User: The target is L-threonylcarbamoyladenylate synthase from Spiroplasma.

Target sequence: MLKSKEIKLATTLLKENKVVILPTDTIYGLSAIFNEENEKQINLIKKSDQSKKLIVLFSKLSQIKNLVKITEQFKKNTKSKEPITQILKTKNSSIALRMVKRKDLKKIINRVGLIYSTSVNYSGNPFLTKLEEFRLFNIKVSEVFWDGELISKPSKIIDLIENKVIR

Starting minibinder: QNSGENLSFDEFKSGLKQYIQQLTEDEQRQLYDSLDAAGRVKLIKSIREAFERHRAQYPNGEPYYYDQ

Structure prediction before any mutation:
């Protein structure tokens, strides 16, 4: 659980359009406010294809109701104890959404709105899990918010456009 | 702890495999200098373990879309 001072600092840095490393319900994530410039910045940091879409974290349905059609299946999946990322159709494209369960991250997202989150790695390389490994990114991000090692696997991904489980 | 052992900068770079290649030479030097001898060995071991975990998770090669 991040402390109150860390939640305040993360909120401030995110509002300033900075990229930070945050603990999530799965693994640590490169994180920034949901906008096009920040998506480009994260993909530059990861050496990723600029067309690669990132997972978007939300804390309440009201944050996404104007982006996607919220179905009963979507709501059911957001209530799961298992972390589930869901791909939904938007007006012109698609979005990958995951509801946050961690209380510290809920507080941050309630304050700043939607954020991107993606694994801490360079594209095509293993995701990193340890504070010493994050030193490889220290000059690329504004802050590392360490809350202990997160040894989980990436979230399940369900494509609700094609009605299939991707992983 | 690895007191008394000092990896050279070139040995350290080799141990980090392709992760070090994403940094400039100045960034690589800064990373090396920011760690003590034990920290350098620990980071190399950690990166090796990350590659082993990745290979075990994806025995046929790779993932693709969303990295988390």
């Amino acid at each position: 659980m991040l402390k109150s001072k860390e939640i305040k600092l993360a909120t401030t840095l995110l509002k300033e359009n900075k990229v930070v490393i945050l603990p999530t319900d799965t693994i640590y994530g490169l994180s920034a406010i949901f906008n096009e410039e920040n998506e480009k910045q994260i993909n530059l940091i990861k050496k990723s294809d600029q067309s690669k879409k990132l997972i978007v974290l939300f804390s309440k349905l009201s944050q996404i109701k104007n982006l996607v059609k919220i179905t009963e299946q979507f709501k059911k999946n957001t209530k799961s104890k298992e972390p589930i990322t869901q791909i939904l159709k938007t007006k012109n494209s698609s979005i990958a959404l995951r509801m946050v369960k961690r209380k510290d991250l809920k507080k941050i997202i309630n304050r700043v709105g939607l954020i991107y989150s993606t694994s801490v790695n360079y594209s095509g390389n293993p995701f990193l899990t340890k504070l010493e490994e994050f030193r490889l990114f220290n000059i690329k991000v504004s802050e590392v918010f360490w809350d202990g090692e997160l040894i989980s696997k990436p979230s399940k991904i369900i494509d609700l456009i094609e009605n299939k489980v991707i992983r | 702890q690895n007191s008394g052992e000092n990896l050279s900068f070139d040995e350290f770079k080799s141990g980090l495999k392709q992760y070090i290649q994403q940094l400039t030479e100045d960034e690589q030097r800064q990373l090396y200098d920011s760690l003590d001898a034990a920290g350098r060995v620990k980071l190399i071991k950690s990166i090796r373990e990350a590659f082993e975990r990745h290979r075990a998770q994806y025995p046929n090669g790779e993932p693709y879309y969303y990295d988390q």

All structures and outcomes here are predictions, and none has been checked by experiment. What does changing the binder's Q to E at position 68 do?

Model: Predicted affinity holds steady, so the starting design remains the reference, the best so far. At the binder's tail end, Q68 rests against target I27. E68 adds salt bridges to target R98 and R167 and hydrogen bonds to T26 and S155, but losses elsewhere may offset them.

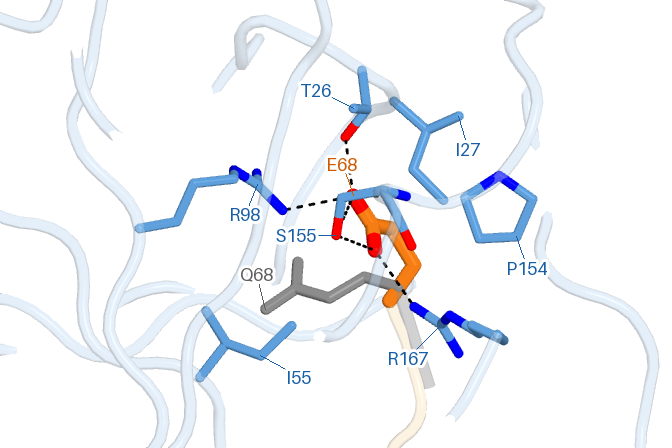
Q to E at position 68, with the old side chain gray, the new one orange and target residues, including R98, S155 and R167, blue. Throughout, dashed lines are the polar contacts of just the one model drawn; the discussion ignores those that don't recur across predictions.

User: What about L to G at position 31?

Model: That is a large predicted loss. L31, in the second helix, lies against target R135, and the mutant has no reliable docked position. Glycine probably both removes packing and loosens the helix.

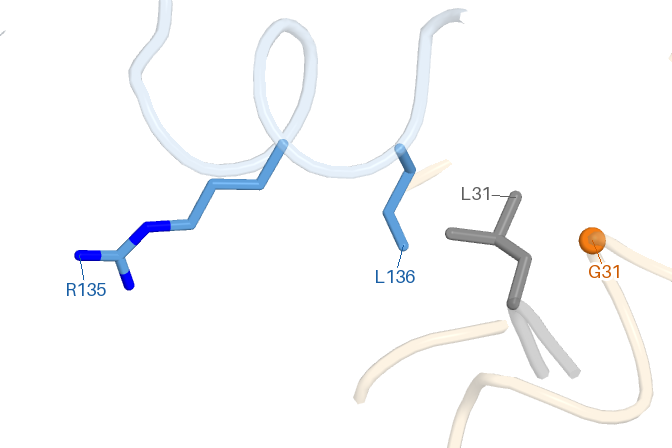
L to G at position 31, beside target R135 and L136.

User: And A to I at position 50?

Model: The modelled interface deteriorates sharply. A50, in the third helix, sits against target P126, while the mutant cannot be placed with confidence. Isoleucine may be too bulky for this spot.

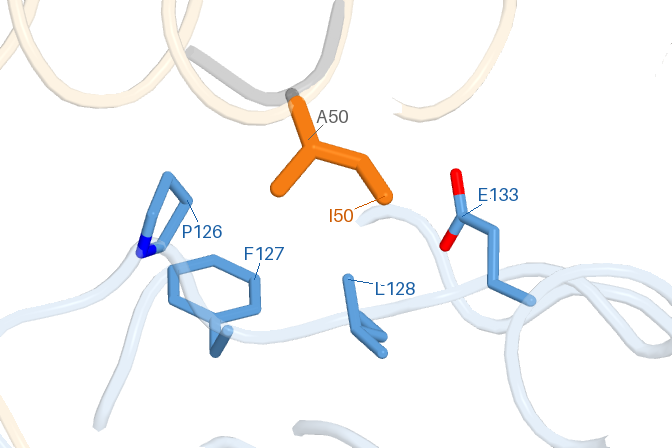
A to I at position 50, overlaid on the reference pose near target P126 and E133.

User: How does F to A at position 51 fare?

Model: It is expected to hurt. The F51 ring reaches from the third helix to target P126, which alanine only grazes, suggesting that a large nonpolar surface is useful here. Contacts with target K47 and R135 also go.

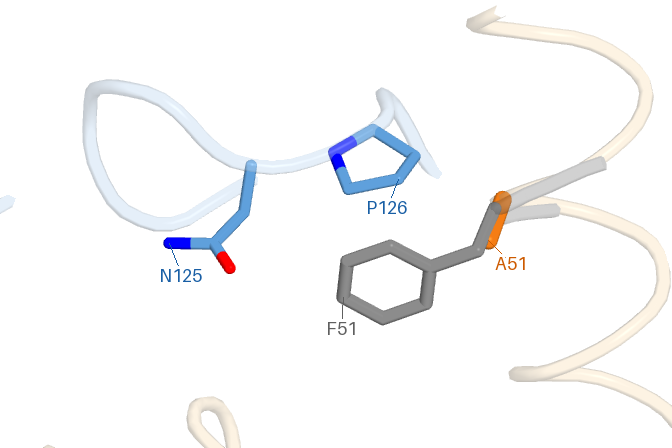
F to A at position 51, with target N125 and P126.

User: What happens with A to T at position 50?

Model: Predicted affinity increases, and this mutant becomes the reference. T50 keeps alanine's contact with target P126 and adds a hydrogen bond to target E133, so a small side chain with a hydroxyl seems to suit the site. The binder also shifts, bringing its L23 against target Y122 and its E27 into a salt bridge with target K47.

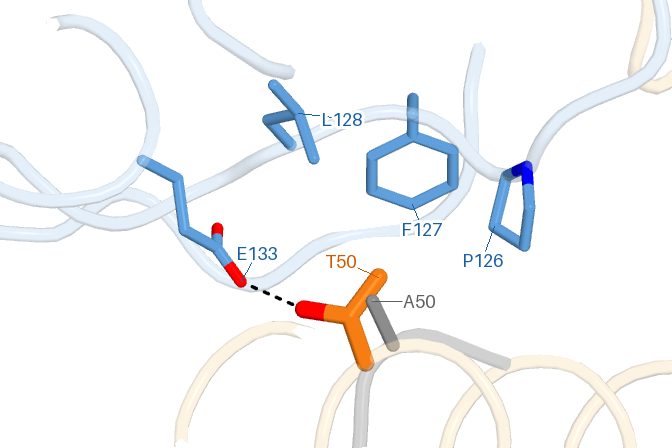
A to T at position 50, with target P126 and E133.

User: What does Y to S at position 19 do?

Model: It is predicted to be harmful. Y19, in the first helix, contacts target Y122, N125, P126, L128 and L136 and hydrogen-bonds to the P126 backbone. Serine only brushes Y122 and L136, probably leaving this patch poorly covered.

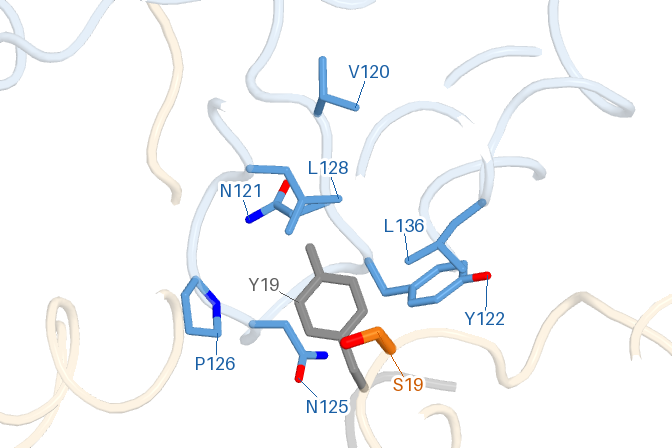
Y to S at position 19, among target Y122, N125, P126 and L136.

User: And D to E at position 26?

Model: The change is predicted to be harmless, but is not kept. Neither acid holds a lasting target contact from this second-helix position, so the extra length probably matters little.

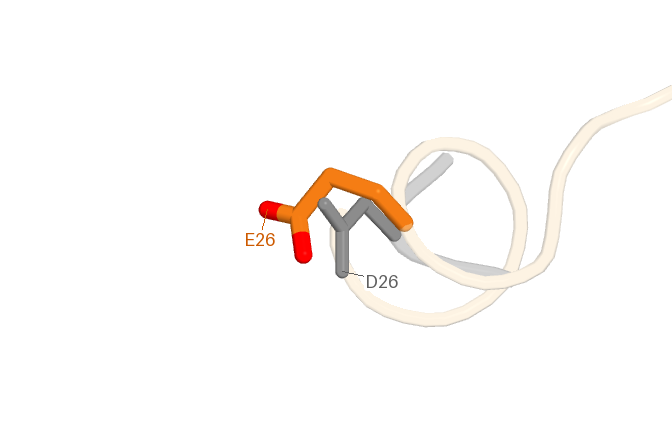
D to E at position 26, with no target residue close enough to draw.

User: What about E to K at position 27?

Model: Predicted affinity decreases steeply. E27, in the second helix, forms salt bridges with target K47 and K140 and leans on I139. The mutant finds no convincing pose, plausibly because its lysine is repelled by those two lysines.

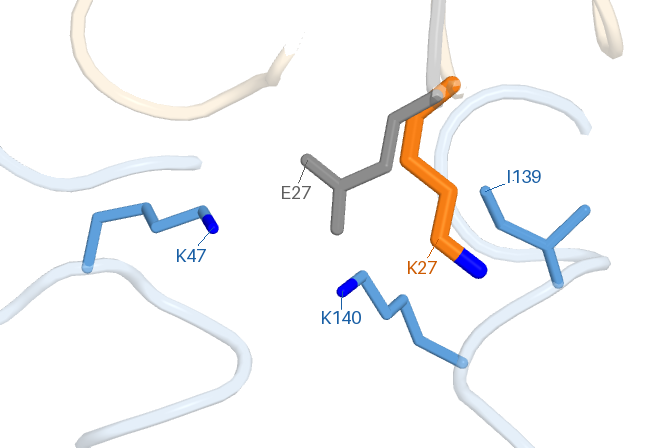
E to K at position 27, overlaid on the reference pose by target K47, I139 and K140.

User: How about L to Y at position 23?

Model: It is expected to hurt badly. L23, in the loop after the first helix, touches target Y122. Tyrosine keeps that contact, reaches target I139 and hydrogen-bonds to Y122 and the L136 backbone. Binder E27 loses its salt bridge to target K47, perhaps through crowding, though the contacts hardly explain so large a loss.

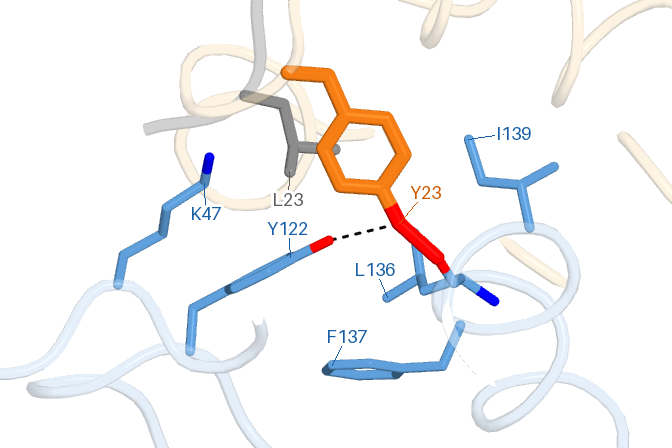
L to Y at position 23, with target K47, Y122, L136 and I139.

User: What comes of Y to F at position 65?

Model: The modelled interface is about as good as before, and the reference stays. Y65, in the tail, lies along target G124, N125 and P126 and hydrogen-bonds to the G124 backbone. F65 merely skims target R167, so those contacts seem dispensable.

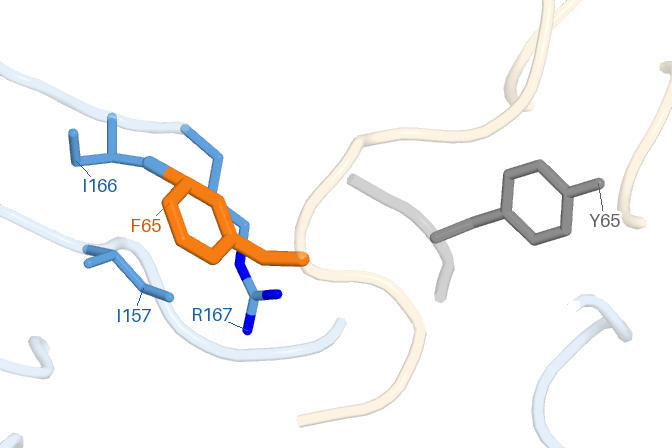
Y to F at position 65, with the old binder overlaid on the new pose near target I157, I166 and R167.

User: And T to K at position 50?

Model: This brings a large predicted loss. Lysine gives up threonine's packing on target P126, reaches L128 and T129, and forms a salt bridge with E133 as the binder shifts. Together with the isoleucine result, this suggests that small size matters more here than complementary charge.

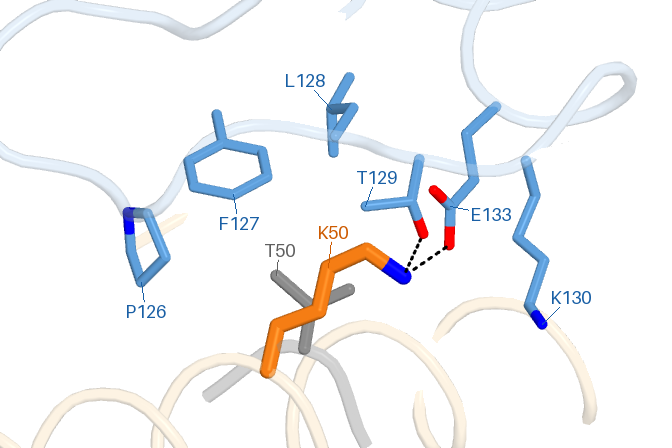
T to K at position 50, with target P126, L128, T129 and E133.

User: What does L to I at position 31 do?

Model: The modelled interface improves, and I31 joins T50 in the reference. Leucine, in the pose adopted with T50, contacts target L136, whereas isoleucine contacts both L136 and I139. Branching nearer the backbone seems to fit this nonpolar patch better.

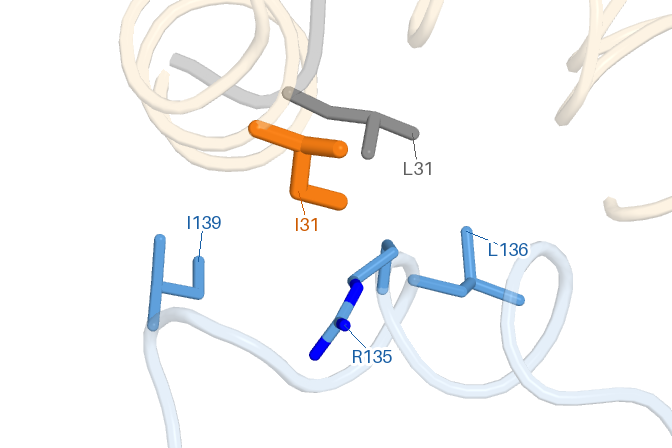
L to I at position 31, with target R135, L136 and I139.

User: What about E to R at position 5?

Model: Predicted affinity is essentially unchanged, so the reference stands. Neither side chain engages the target steadily from this loop, which may be why reversing the charge is tolerated.

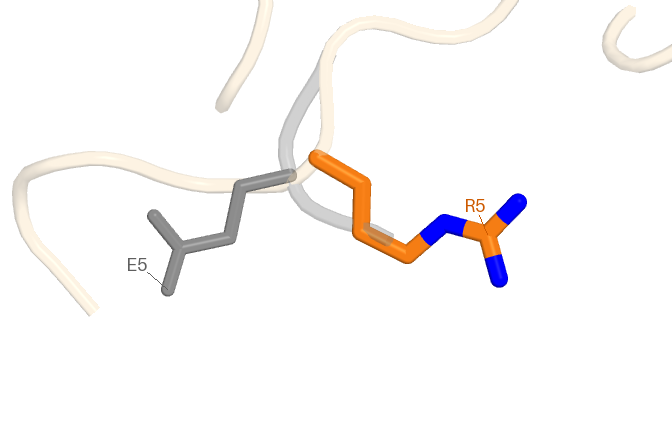
E to R at position 5, with no target residue near enough to show.

User: And Q to K at position 21?

Model: It is predicted to be neutral and is not carried forward. Neither residue at this loop position has a stable target contact. Nearby, binder Y19 replaces I20 against target Y122, as it does in the previous mutant, with no evident cost.

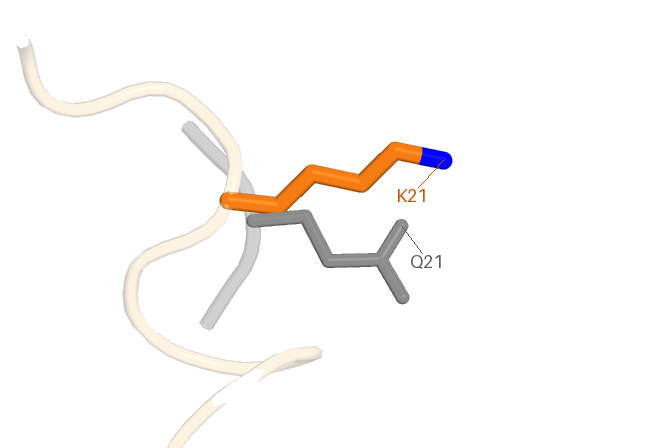
Q to K at position 21, with no target residue in drawing range.

User: How does I to F at position 31 fare?

Model: It is predicted to be very harmful. Isoleucine's contacts with target L136 and I139 give way to contacts with R135 and L136. Leucine also misses I139, so the ring's bulk is probably part of the problem. With glycine faring poorly too, a medium aliphatic side chain seems best.

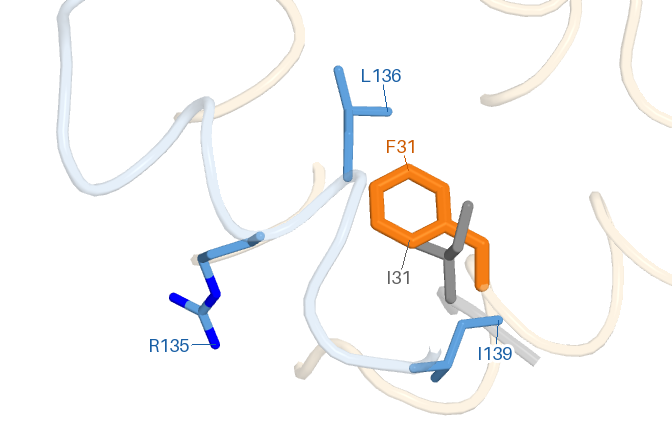
I to F at position 31, with target R135, L136 and I139.

User: What happens with L to F at position 43?

Model: Predicted affinity decreases. L43, in the third helix, rests on target E133 and L136, and phenylalanine adds E132 and R135. However, binder E27 and I31 lose target I139, and binder S34 loses its hydrogen bond to target N138. The ring may push the second helix away.

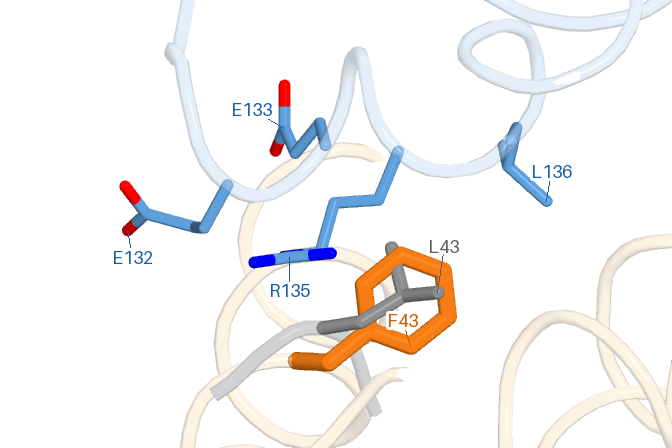
L to F at position 43, with target E132, E133, R135 and L136.

User: How about E to R at position 49?

Model: There is no clear predicted gain or loss, and E49 stays. In the reference, this third-helix residue has no persistent partner on the target, and arginine finds none either.

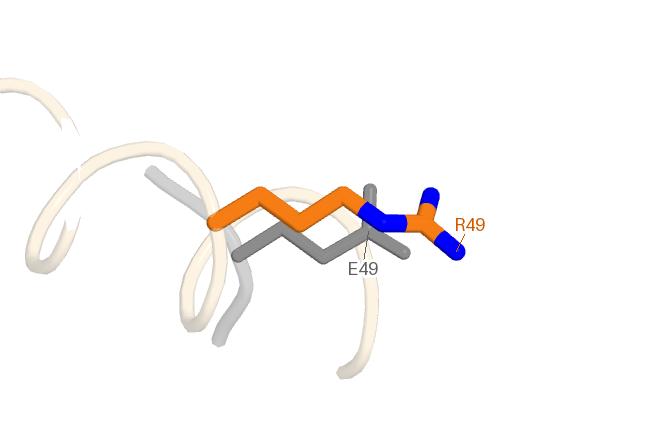
E to R at position 49, with no target residue close enough to appear.

User: And Y to P at position 65?

Model: It is expected neither to help nor to hurt, leaving the reference in place. The Y65 backbone now hydrogen-bonds to target R167, while proline makes no steady contact. As with phenylalanine, the position appears to contribute little.

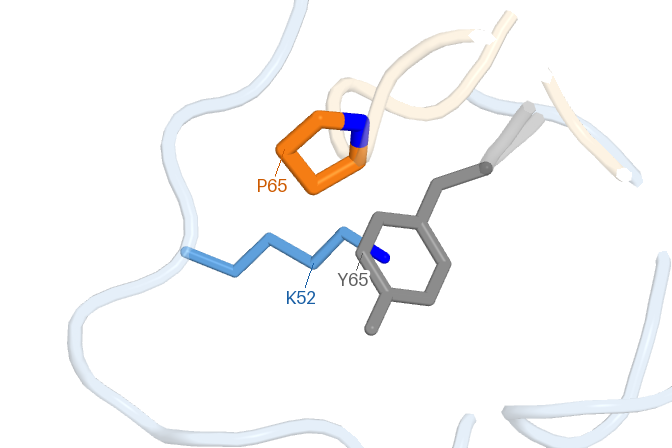
Y to P at position 65, with target K52.

User: Which design is best overall, and what does this target want from a binder?

Model: The best carries A to T at position 50 and L to I at position 31. Its interface is confidently modelled, with a large predicted gain over the start.

Final sequence: QNSGENLSFDEFKSGLKQYIQQLTEDEQRQIYDSLDAAGRVKLIKSIRETFERHRAQYPNGEPYYYDQ

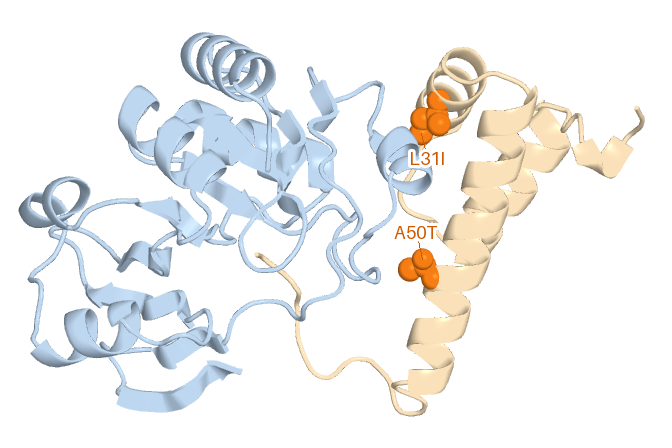
The whole final complex, with the target pale blue, the binder pale orange and the changed side chains as orange spheres.

The predictions favor medium aliphatic side chains around target Y122, L136 and I139, supplied by binder L23, I31 and L43. They favor an acid at binder position 27, between target K47 and K140, and a small hydrogen-bond donor at 50, facing target E133. Binder position 51 prefers an aromatic ring to alanine against target P126. Tyrosine is likewise preferred to serine at 19, although binder I20 covers Y122 and L136 on the target in the final model.

Binder positions 5, 21, 26, 49, 65 and 68 tolerate the changes tried. The predictions argue against aromatic rings at 23, 31 and 43, glycine at 31, a positive charge at 27 and bulky side chains at 50, even where the replacement makes new contacts.